# Exploring an antibody interface with wheat-family BRI1-like protein 2

The target is serine/threonine-protein kinase BRI1-like protein 2 from Triticinae, possibly a single domain of it.

Target sequence: MAGIDLSGNSLSQEIPGGLTTLLGLRYLNLSGNHLSGCIPEDIGNLVLLESLDLSQNQLSGEIPPSFAALKAMSALNLSTNDLSGRIPTGSQLQTLVDPSIYSNNPGLCGFPLKDCVNSSDTDAK

Starting antibody Fv, numbered sequentially along each chain: VH: DVQLQESGPGLVKPSQSLSLTCSVTGYSITYGNEWNWIRQFPGNKLEWMGYITGKENINYNPSLKNRVSITRDTSKNQFFLKLNSVTAEDTARYYCTRRRQSYFYWGQGTLVTVSA VL: DIVMTQSQKFMSTSVGDRVSITCKASQNIWKRLAWYQQKPGQSPKLLIYSATKRHTGVPDRFTGSGSGTDFTLTINNMKSEDLADYFCQQSENRPLTFGAGTKLELK

A model of the two together, with the target as the first chain:
């Protein structure tokens, strides 16, 4: 399966665990829904993923460290969610330098946003 | 480190409301974690009650219907549980928790007994 | 609601043993399962997340396995400090739900 676009719908609940088993997935757009909960920790299994748009949802928690495994990623949008903590680092991920990818997530810190300060004030742990 | 501490009355009469406070230190509740209430009944059964997020998105356990509300006071960095129309079956240890990923970090818990 | 079943309410064990605690989900939860340890008078502490991954600071004698509906927490070389209640928790769907717990006791 090469791509899924379910943007602009009324999807709710958490992102389904089965989504990260679709190992052939290159494009995923779930933007503009009512999705909540955390981004799946095993999202790094989607090693072919080139474009990921989860913007404009109610996703919370931290961006999984497994994002560093997404070596094919060329377009990312996580803006306008409720995410927090340090943005993961990785050779491909750090090529995505536009801070608007992460905008309107008050708790996020780290490149390309401002540096994480101390762990007591932000989830920069 | 982030710490969560529950407080409130330990004894509540049937048909009244249970009100608890979670005081959070070391992290702003306005950031995008889920700030939850979970209770543990006698016999150890755990029940997720609901959460409020940094942007005030709220979700409740449907089993609690309209009895539960979760609110916050960002100036005190506190969030609250209100459970209406309590019965003896609501006797439990109540925890406030922080969900950073798919799992919970727990406060210390406070026992609430519902009896006449 | 996803029902999480821990069929073993109590398990008798000895120091040094290999102990396996099971948890069954009423529907496919993939690997969205966490294990917690709770000692008397304490709050639960995270041991395993994503079914198999140890939380920071958890000794490697604790291992998690399984996916789908059947999950196992294994304690190798059981120590007296491991006597506790153990709970599984699914994070596939709201409401988030827990197993009823398994209490490890000394023989």
């Amino acid at each position: 399966m090469a791509g899924i676009d379910l943007s602009g719908n009324s999807l709710s609940q958490e992102i389904p665990g089965g989504l990260t088993t679709l190992l052939g997935l290159r494009y995923l757009n779930l933007s503009g829904n009512h999705l909540s909960g955390c981004i799946p920790e095993d999202i790094g299994n989607l090693v072919l993923l080139e474009s990921l748009d989860l913007s404009q949802n109610q996703l919370s928690g931290e961006i999984p460290p497994s994002f560093a495994a997404l070596k094919a990623m060329s377009a990312l949008n996580l803006s306008t969610n409720d995410l927090s903590g340090r943005i993961p680092t990785g050779s491909q991920l750090q090529t995505l330098v536009d801070p608007s990818i992460y905008s309107n997530n008050p708790g996020l810190c780290g490149f390309p946003l401002k540096d994480c300060v101390n762990s007591s004030d932000t989830d920069a742990k | 480190d982030v710490q969560l501490q529950e407080s409130g009355p330990g004894l509540v009469k049937p048909s009244q409301s249970l009100s608890l406070t979670c005081s959070v230190t070391g992290y702003s509740i306005t950031y995008g974690n889920e700030w939850n209430w979970i209770r543990q009944f006698p016999g150890n059964k755990l029940e997720w009650m609901g959460y409020i997020t940094g942007k005030e998105n709220i979700n409740y356990n449907p089993s609690l219907k309209n009895r539960v509300s979760i609110t916050r006071d960002t100036s005190k960095n506190q969030f609250f549980l209100k459970l209406n129309s309590v019965t003896a079956e609501d006797t439990a240890r109540y925890y406030c928790t922080r969900r950073r990923q798919s799992y919970f970090y727990w406060g210390q818990g406070t026992l609430v007994t519902v009896s006449a | 609601d996803i029902v999480m079943t821990q069929s073993q309410k109590f398990m008798s064990t000895s120091v040094g043993d290999r102990v396996s605690i099971t948890c069954k989900a009423s529907q496919n939860i993939w690997k969205r399962l966490a294990w917690y340890q709770q000692k008397p008078g304490q709050s639960p502490k995270l041991l395993i997340y994503s079914a198999t991954k140890r939380h920071t600071g958890v000794p490697d004698r604790f291992t998690g396995s399984g996916s789908g509906t059947d999950f196992t927490l294994t304690i190798n070389n059981m120590k007296s400090e491991d006597l506790a209640d153990y709970f599984c928790q699914q994070s596939e769907n709201r409401p988030l739900t827990f197993g009823a717990g398994t209490k490890l006791e000394l023989k």

Nothing here is measured in a laboratory: every structure and every outcome is a computed prediction.

## Design 1

Were the antibody to carry heavy-chain Gly32Asn, how would it fare against the starting design, our first template?

Likely far worse. Gly32, in CDR-H1, forms a backbone-to-backbone hydrogen bond with target Gly61. With asparagine, no reliable bound arrangement emerges. Such a close approach may need glycine's small size or its unusual backbone freedom. The template stays.

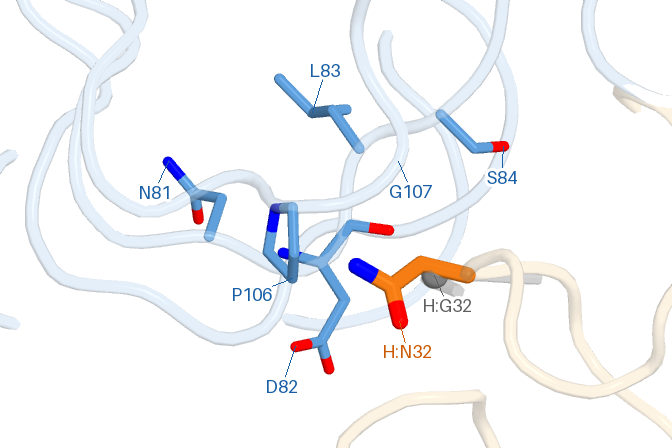
Heavy-chain Gly32Asn near target Asp82 and Ser84, with old side chains gray, new ones orange and target residues blue in the close-ups. Throughout, dashed lines are the polar contacts of just the one model drawn; the text counts only contacts that most of the models share.

## Design 2

I'm considering ordering light-chain Arg94Trp. Is it predicted to bind better or worse than the template?

Worse; predicted binding drops, so it is set aside. This CDR-L3 position keeps its hydrogen bonds to target Gln13 and Ser36, but its packing moves from Gln13 to Glu14. Arginine's positive charge and flexibility may suit this acidic neighborhood better than a bulky ring.

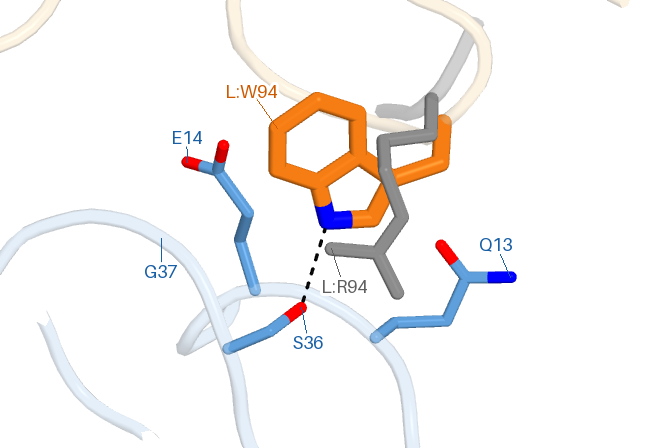
Light-chain Arg94Trp with target Gln13, Glu14 and Ser36.

## Design 3

Is heavy-chain Tyr103Trp an upgrade?

No, more of a predicted sidegrade, and it is not kept. Tyr103 in CDR-H3 only grazes target Glu41, whereas tryptophan rests against it. Light-chain Tyr49 loses its own packing on Glu41, so one aromatic contact seems simply to replace another.

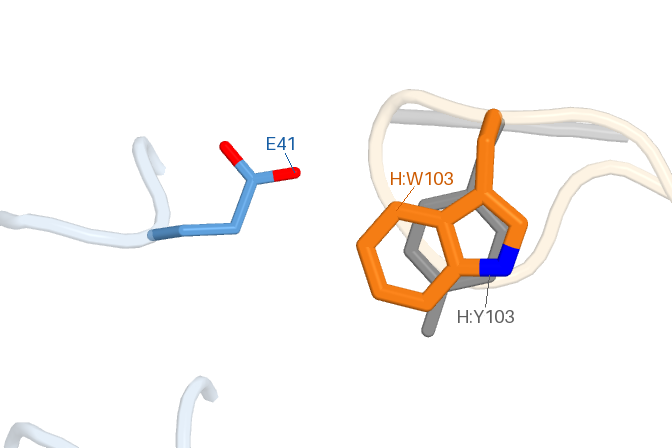
Heavy-chain Tyr103Trp beside target Glu41.

## Design 4

Do light-chain Arg32Lys and Asn93Gln together compromise binding?

They don't; they are predicted to strengthen it, and both enter the template. In CDR-L1, lysine preserves arginine's hydrogen bond to the target Ile15 backbone and its packing on Gly17. In CDR-L3, Gln93 brushes target Gln13, as asparagine does, and also Glu14.

Elsewhere, light-chain Lys53 gains a salt bridge with target Asp42, while light-chain Tyr49 stops packing on Glu41. The new charge pair may help, but neither replacement can be credited alone.

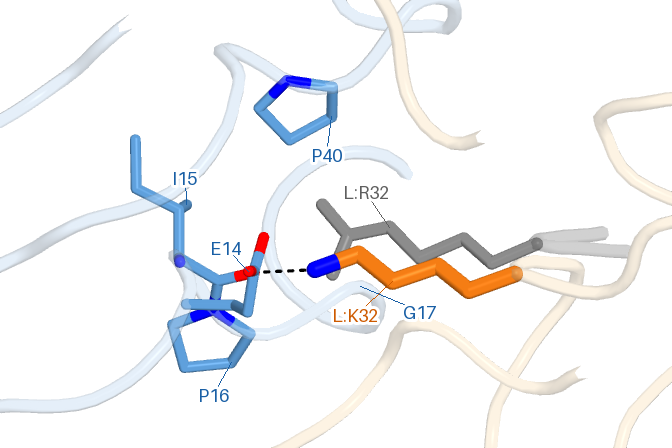
Light-chain Arg32Lys with target Ile15, Pro16 and Gly17.

## Design 5

Is heavy-chain Asn33Lys deleterious to binding?

No, it is predicted to be neutral, and Asn33 stays. Lysine retains this CDR-H1 position's hydrogen bond to target Ser84 and adds salt bridges with Glu62 and Asp123. Losses may offset these gains: heavy-chain Tyr27 gives up its bond to Ser84, heavy-chain Arg100 its backbone bond to Glu62, and light-chain Lys32 its packing on Gly17.

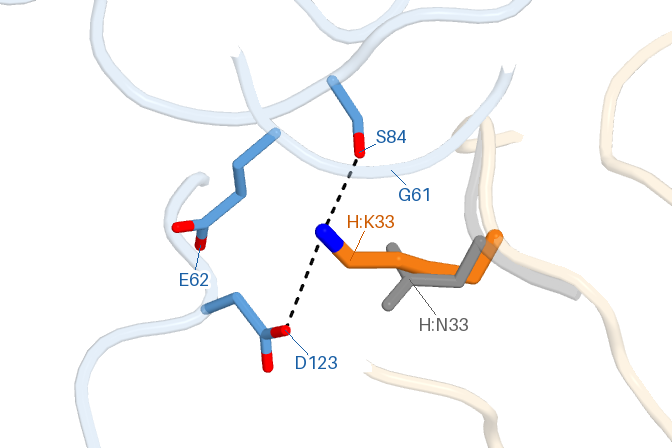
Heavy-chain Asn33Lys with target Glu62, Ser84 and Asp123.

## Design 6

Does heavy-chain Gly32Leu hurt binding?

Yes, predicted binding suffers badly, and glycine stays. The backbone bond to target Gly61 disappears, and leucine only skims Asp82 and Ser84. Heavy-chain Tyr27, Arg100 and Ser102 also lose hydrogen bonds. Since polar and greasy replacements both fare poorly, the difficulty is probably having a sizable side chain here at all.

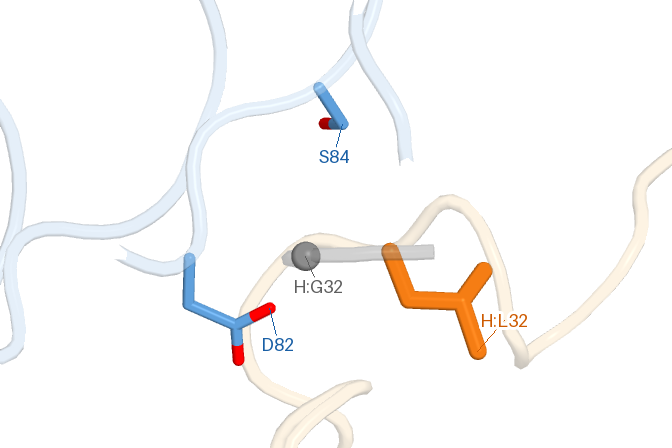
Heavy-chain Gly32Leu near target Asp82 and Ser84.

## Design 7

With light-chain Leu96Pro, how would the antibody compare with the template?

Likely better, and Pro96 is carried forward. Leucine in CDR-L3 makes only a glancing contact with target Glu14, and proline makes no lasting contact. Heavy-chain Arg100 and Ser102 lose hydrogen bonds, and light-chain Lys53 loses its bridge to target Asp42. The contacts do not explain the gain, though proline might stiffen the loop in a useful shape.

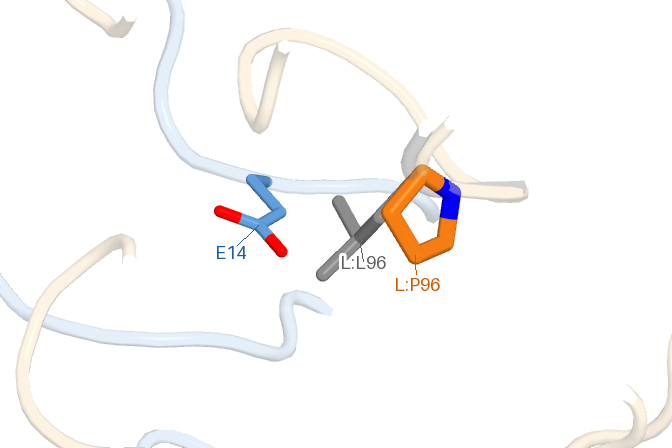
Light-chain Leu96Pro near target Glu14.

## Design 8

Suppose I order heavy-chain Asn33Val. Should I expect better or worse binding?

Neither; expect about the same, so the template stands. Asn33 now only brushes target Gly61 and Ser84, and valine does likewise, also reaching Ser60. Heavy-chain Gly32 gains a backbone bond to Ser84 as heavy-chain Tyr27 loses its bond there. Position 33 appears tolerant of quite different chemistries.

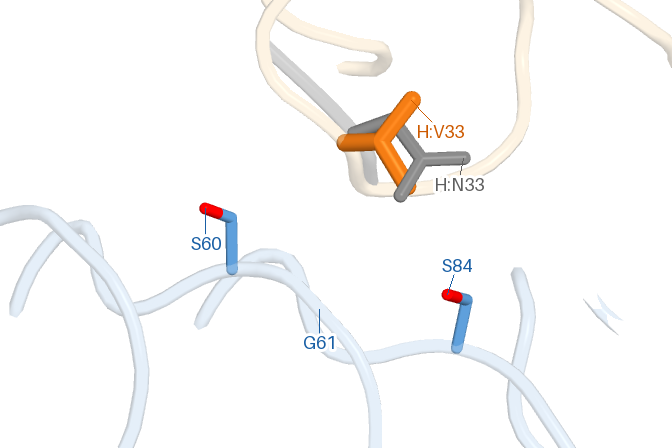
Heavy-chain Asn33Val with target Ser60, Gly61 and Ser84.

## Design 9

Is heavy-chain Tyr27Leu an upgrade?

Yes, a predicted upgrade, and it joins the template. Tyr27 in CDR-H1 hydrogen-bonds to target Ser84 and lies against Asp123, whereas leucine contacts Ser120. Nearby, heavy-chain Tyr31 leaves target Gly107, packs against Glu62 and Ser84, and hydrogen-bonds to Glu62. The smaller residue plausibly makes room for its neighbor to settle more favorably.

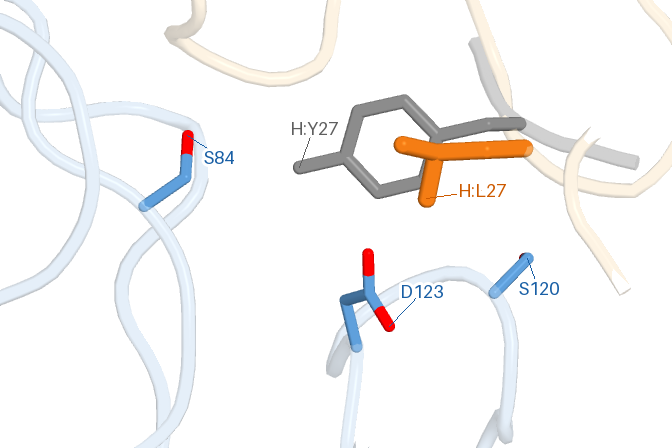
Heavy-chain Tyr27Leu with target Ser84, Ser120 and Asp123.

## Design 10

Would light-chain Gln93His compromise binding?

No, predicted binding is intact, though no better, and Gln93 remains. Histidine's ring turns a faint contact with target Gln13 into firmer packing, while heavy-chain Arg98 stops packing on target Asp123. The closer fit brings no evident net benefit.

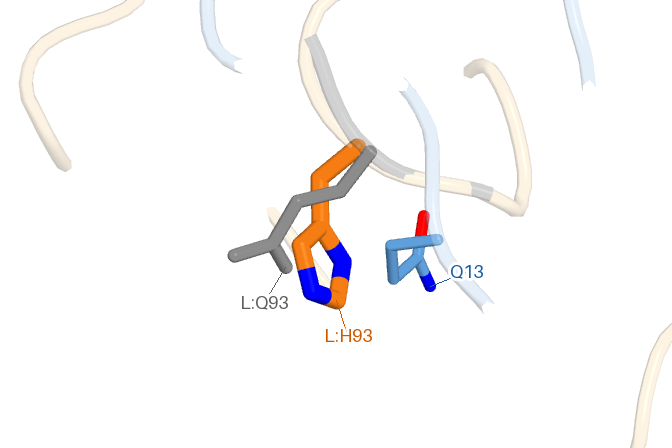
Light-chain Gln93His beside target Gln13.

## Design 11

Is heavy-chain Gly32Ile with Asn33Leu deleterious?

Yes, severely so in the prediction, and neither is kept. Ile32 retains glycine's backbone bonds to target Gly61 and Ser84 and presses against Asp82. Leu33, like asparagine, hardly touches the target.

In CDR-H2, heavy-chain Thr53 and Gly54 lose their bonds to target Asp82, and Lys55 its bond to the Asn81 backbone, although Asn57 gains one to Asp82. Isoleucine crowding this network would fit the earlier results at position 32, but the pair's effects are not separated.

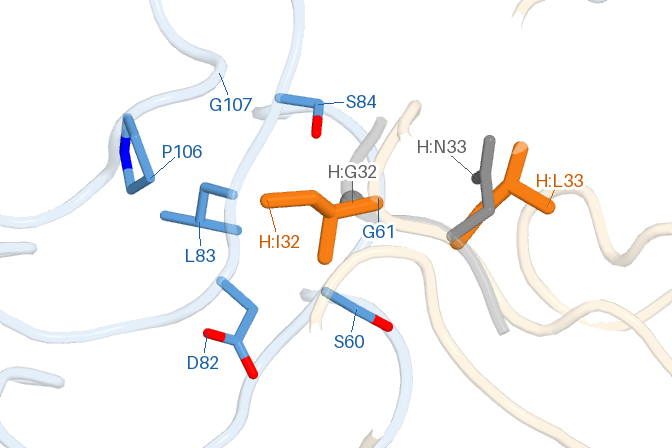
Heavy-chain Gly32Ile and Asn33Leu with target Gly61, Asp82 and Ser84.

## Design 12

Does light-chain Ser50Ala hurt binding?

No, predicted binding is essentially unchanged, and serine stays. Removing this CDR-L2 hydroxyl costs a hydrogen bond to target Glu41, leaving only a slight touch. The bond seems dispensable, perhaps because water or nearby light-chain Lys53 can satisfy the glutamate.

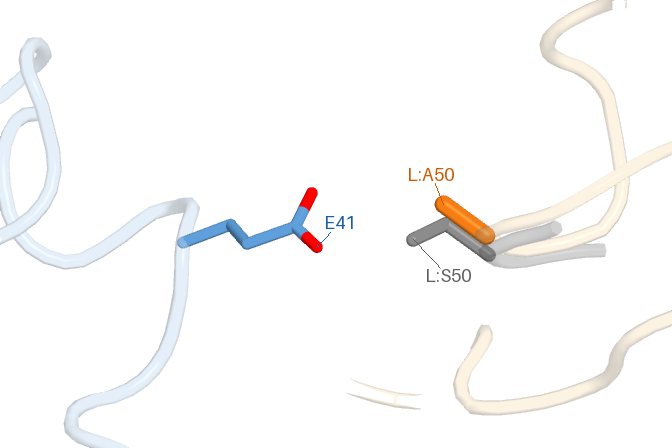
Light-chain Ser50Ala beside target Glu41.

## Design 13

Were the antibody to carry light-chain Gln93Val, how would it fare?

Likely on par with the template, which is retained. Valine, like glutamine, only grazes target Gln13, and heavy-chain Arg98 loses its packing on target Asp123. With polar, aromatic and branched side chains performing alike, position 93 seems to contribute little directly.

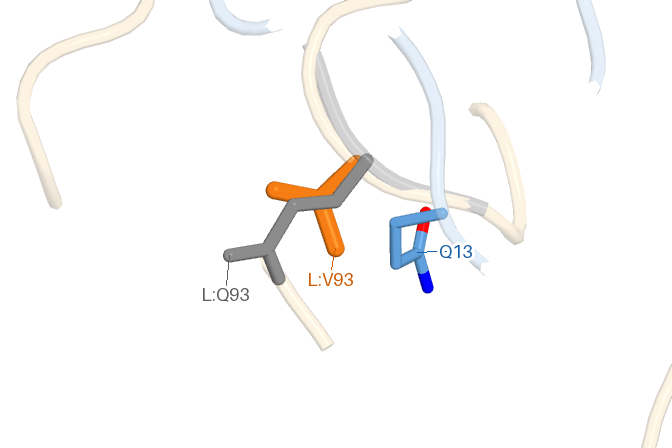
Light-chain Gln93Val beside target Gln13.

## Design 14

If I order heavy-chain Tyr31Phe with light-chain Glu92Arg, should I expect better or worse binding?

Much worse; predicted binding falls sharply, and both are dropped. Tyr31 hydrogen-bonds to target Glu62 and nestles against Glu62, Ser84, Gly85 and Thr122. Phenylalanine, lacking the hydroxyl, lies against Gly107 and Asp121 instead.

In CDR-L3, Glu92 bonds to the target Gly17 backbone, while arginine merely brushes Glu14. Light-chain Lys32 also loses its bond to target Ile15, and light-chain Lys53 a salt bridge with Glu41. Either replacement, or both, could be responsible.

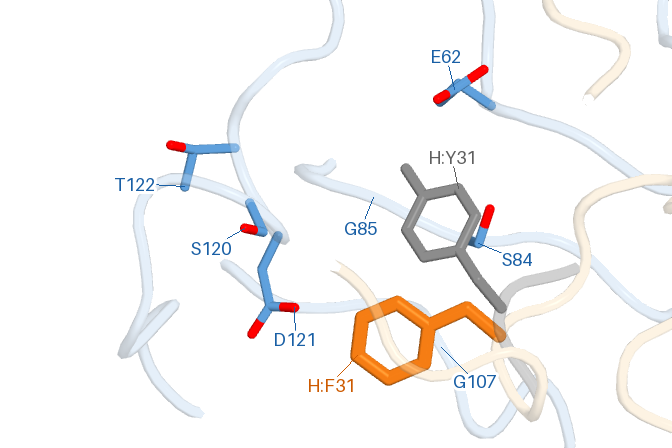
Heavy-chain Tyr31Phe with target Glu62, Ser84, Gly107 and Asp121.

## Design 15

Is heavy-chain Tyr31Glu with Asn57Val an upgrade?

No, it is a large predicted downgrade and is set aside. Glu31 loses tyrosine's hydrogen bond and broad packing, only skimming target Asp82, Ser84 and Gly107. In CDR-H2, Val57 packs against target Gln58 just as asparagine does. The antibody shifts on the target, and light-chain Lys53 loses its bridge to Glu41. Trading a ring for a negative charge amid acidic residues is a plausible cause, though it is not tested alone.

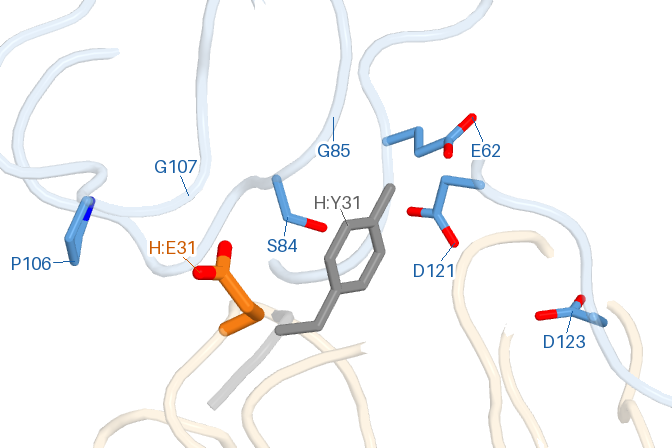
Heavy-chain Tyr31Glu with target Glu62, Ser84 and Gly107.

## Design 16

Does combining heavy-chain Gly32Leu with light-chain Ser91Asp compromise binding?

Yes, predicted binding is heavily compromised, and the template stays. In the template, Gly32 makes backbone bonds to target Gly61 and Ser84, while Ser91 in CDR-L3 grazes target Glu14. The variant yields no dependable complex. Leu32 alone is very damaging in design 6 and may suffice here. Aspartate could also repel Glu14, but its share is unknown.

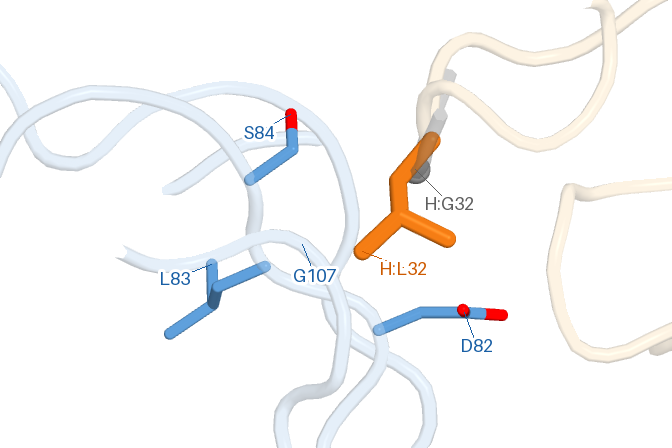
Heavy-chain Gly32Leu near target Asp82, Leu83 and Ser84.

## Design 17

Is light-chain Glu92Tyr deleterious?

Yes, it is predicted to be strongly deleterious, and Glu92 stays. Tyrosine loses the hydrogen bond to the target Gly17 backbone and scarcely touches that residue. Light-chain Trp30 stops packing on Gly17, and light-chain Lys32 loses its bond to target Ile15. Glutamate probably organizes this patch by accepting a backbone hydrogen bond, a role that neither tyrosine nor the arginine in design 14 fills.

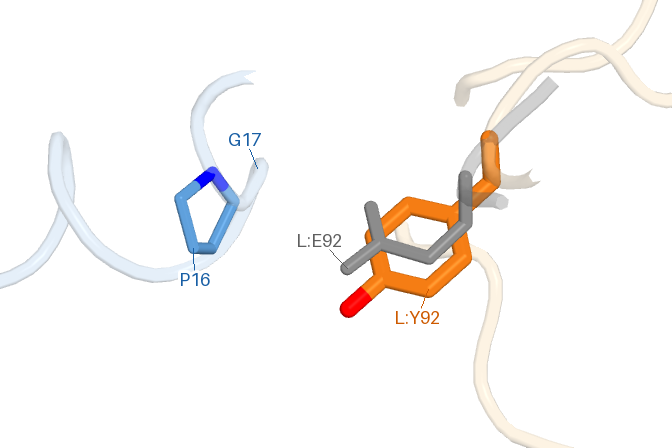
Light-chain Glu92Tyr with target Pro16 and Gly17.

## What does this target want from a binder?

Design 9 is the best overall and is predicted to bind far better than the start, with a confidently modelled interface. It carries heavy-chain Tyr27Leu and light-chain Arg32Lys, Asn93Gln and Leu96Pro.

Final sequences: VH: DVQLQESGPGLVKPSQSLSLTCSVTGLSITYGNEWNWIRQFPGNKLEWMGYITGKENINYNPSLKNRVSITRDTSKNQFFLKLNSVTAEDTARYYCTRRRQSYFYWGQGTLVTVSA VL: DIVMTQSQKFMSTSVGDRVSITCKASQNIWKKLAWYQQKPGQSPKLLIYSATKRHTGVPDRFTGSGSGTDFTLTINNMKSEDLADYFCQQSEQRPPTFGAGTKLELK

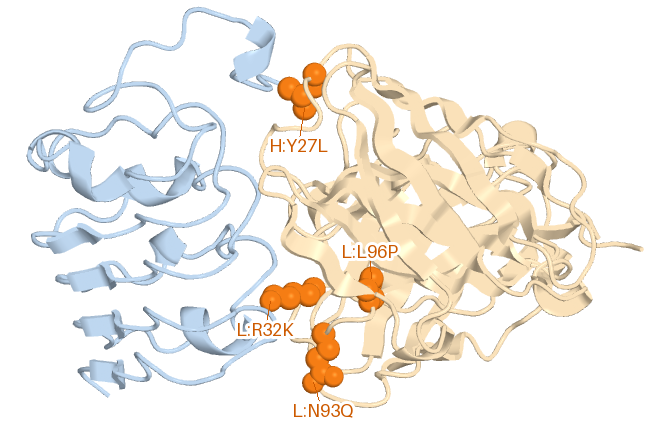
The whole final complex, with the target pale blue, the antibody pale orange and side chains that differ from the start as orange spheres.

On the heavy chain, the predictions favor glycine at 32, close against target Gly61 and Ser84, and leucine over tyrosine at 27. They also favor keeping Tyr31 for its ring and its bond to target Glu62, although its replacements are tested only in pairs.

On the light chain, they favor glutamate at 92 facing the target Gly17 backbone, arginine over tryptophan at 94, and proline at 96. Lys32, bonded to target Ile15, is favored as introduced with Gln93.

Other modelled contacts go untested. Heavy-chain Arg98, Arg99 and Arg100 supply positive charge to target Asp123, Glu14 and Glu62. Heavy-chain Thr53, Gly54 and Lys55 hydrogen-bond to target Asp82, and light-chain Trp30 covers target Gly17, Gly18 and Thr21.

Heavy-chain 33 and 103 and light-chain 50 and 93 tolerate the single replacements tried, with no predicted gain even when contacts are added. Above all, the predictions argue against adding bulk at heavy-chain 32 or disturbing the polar contacts around light-chain Glu92.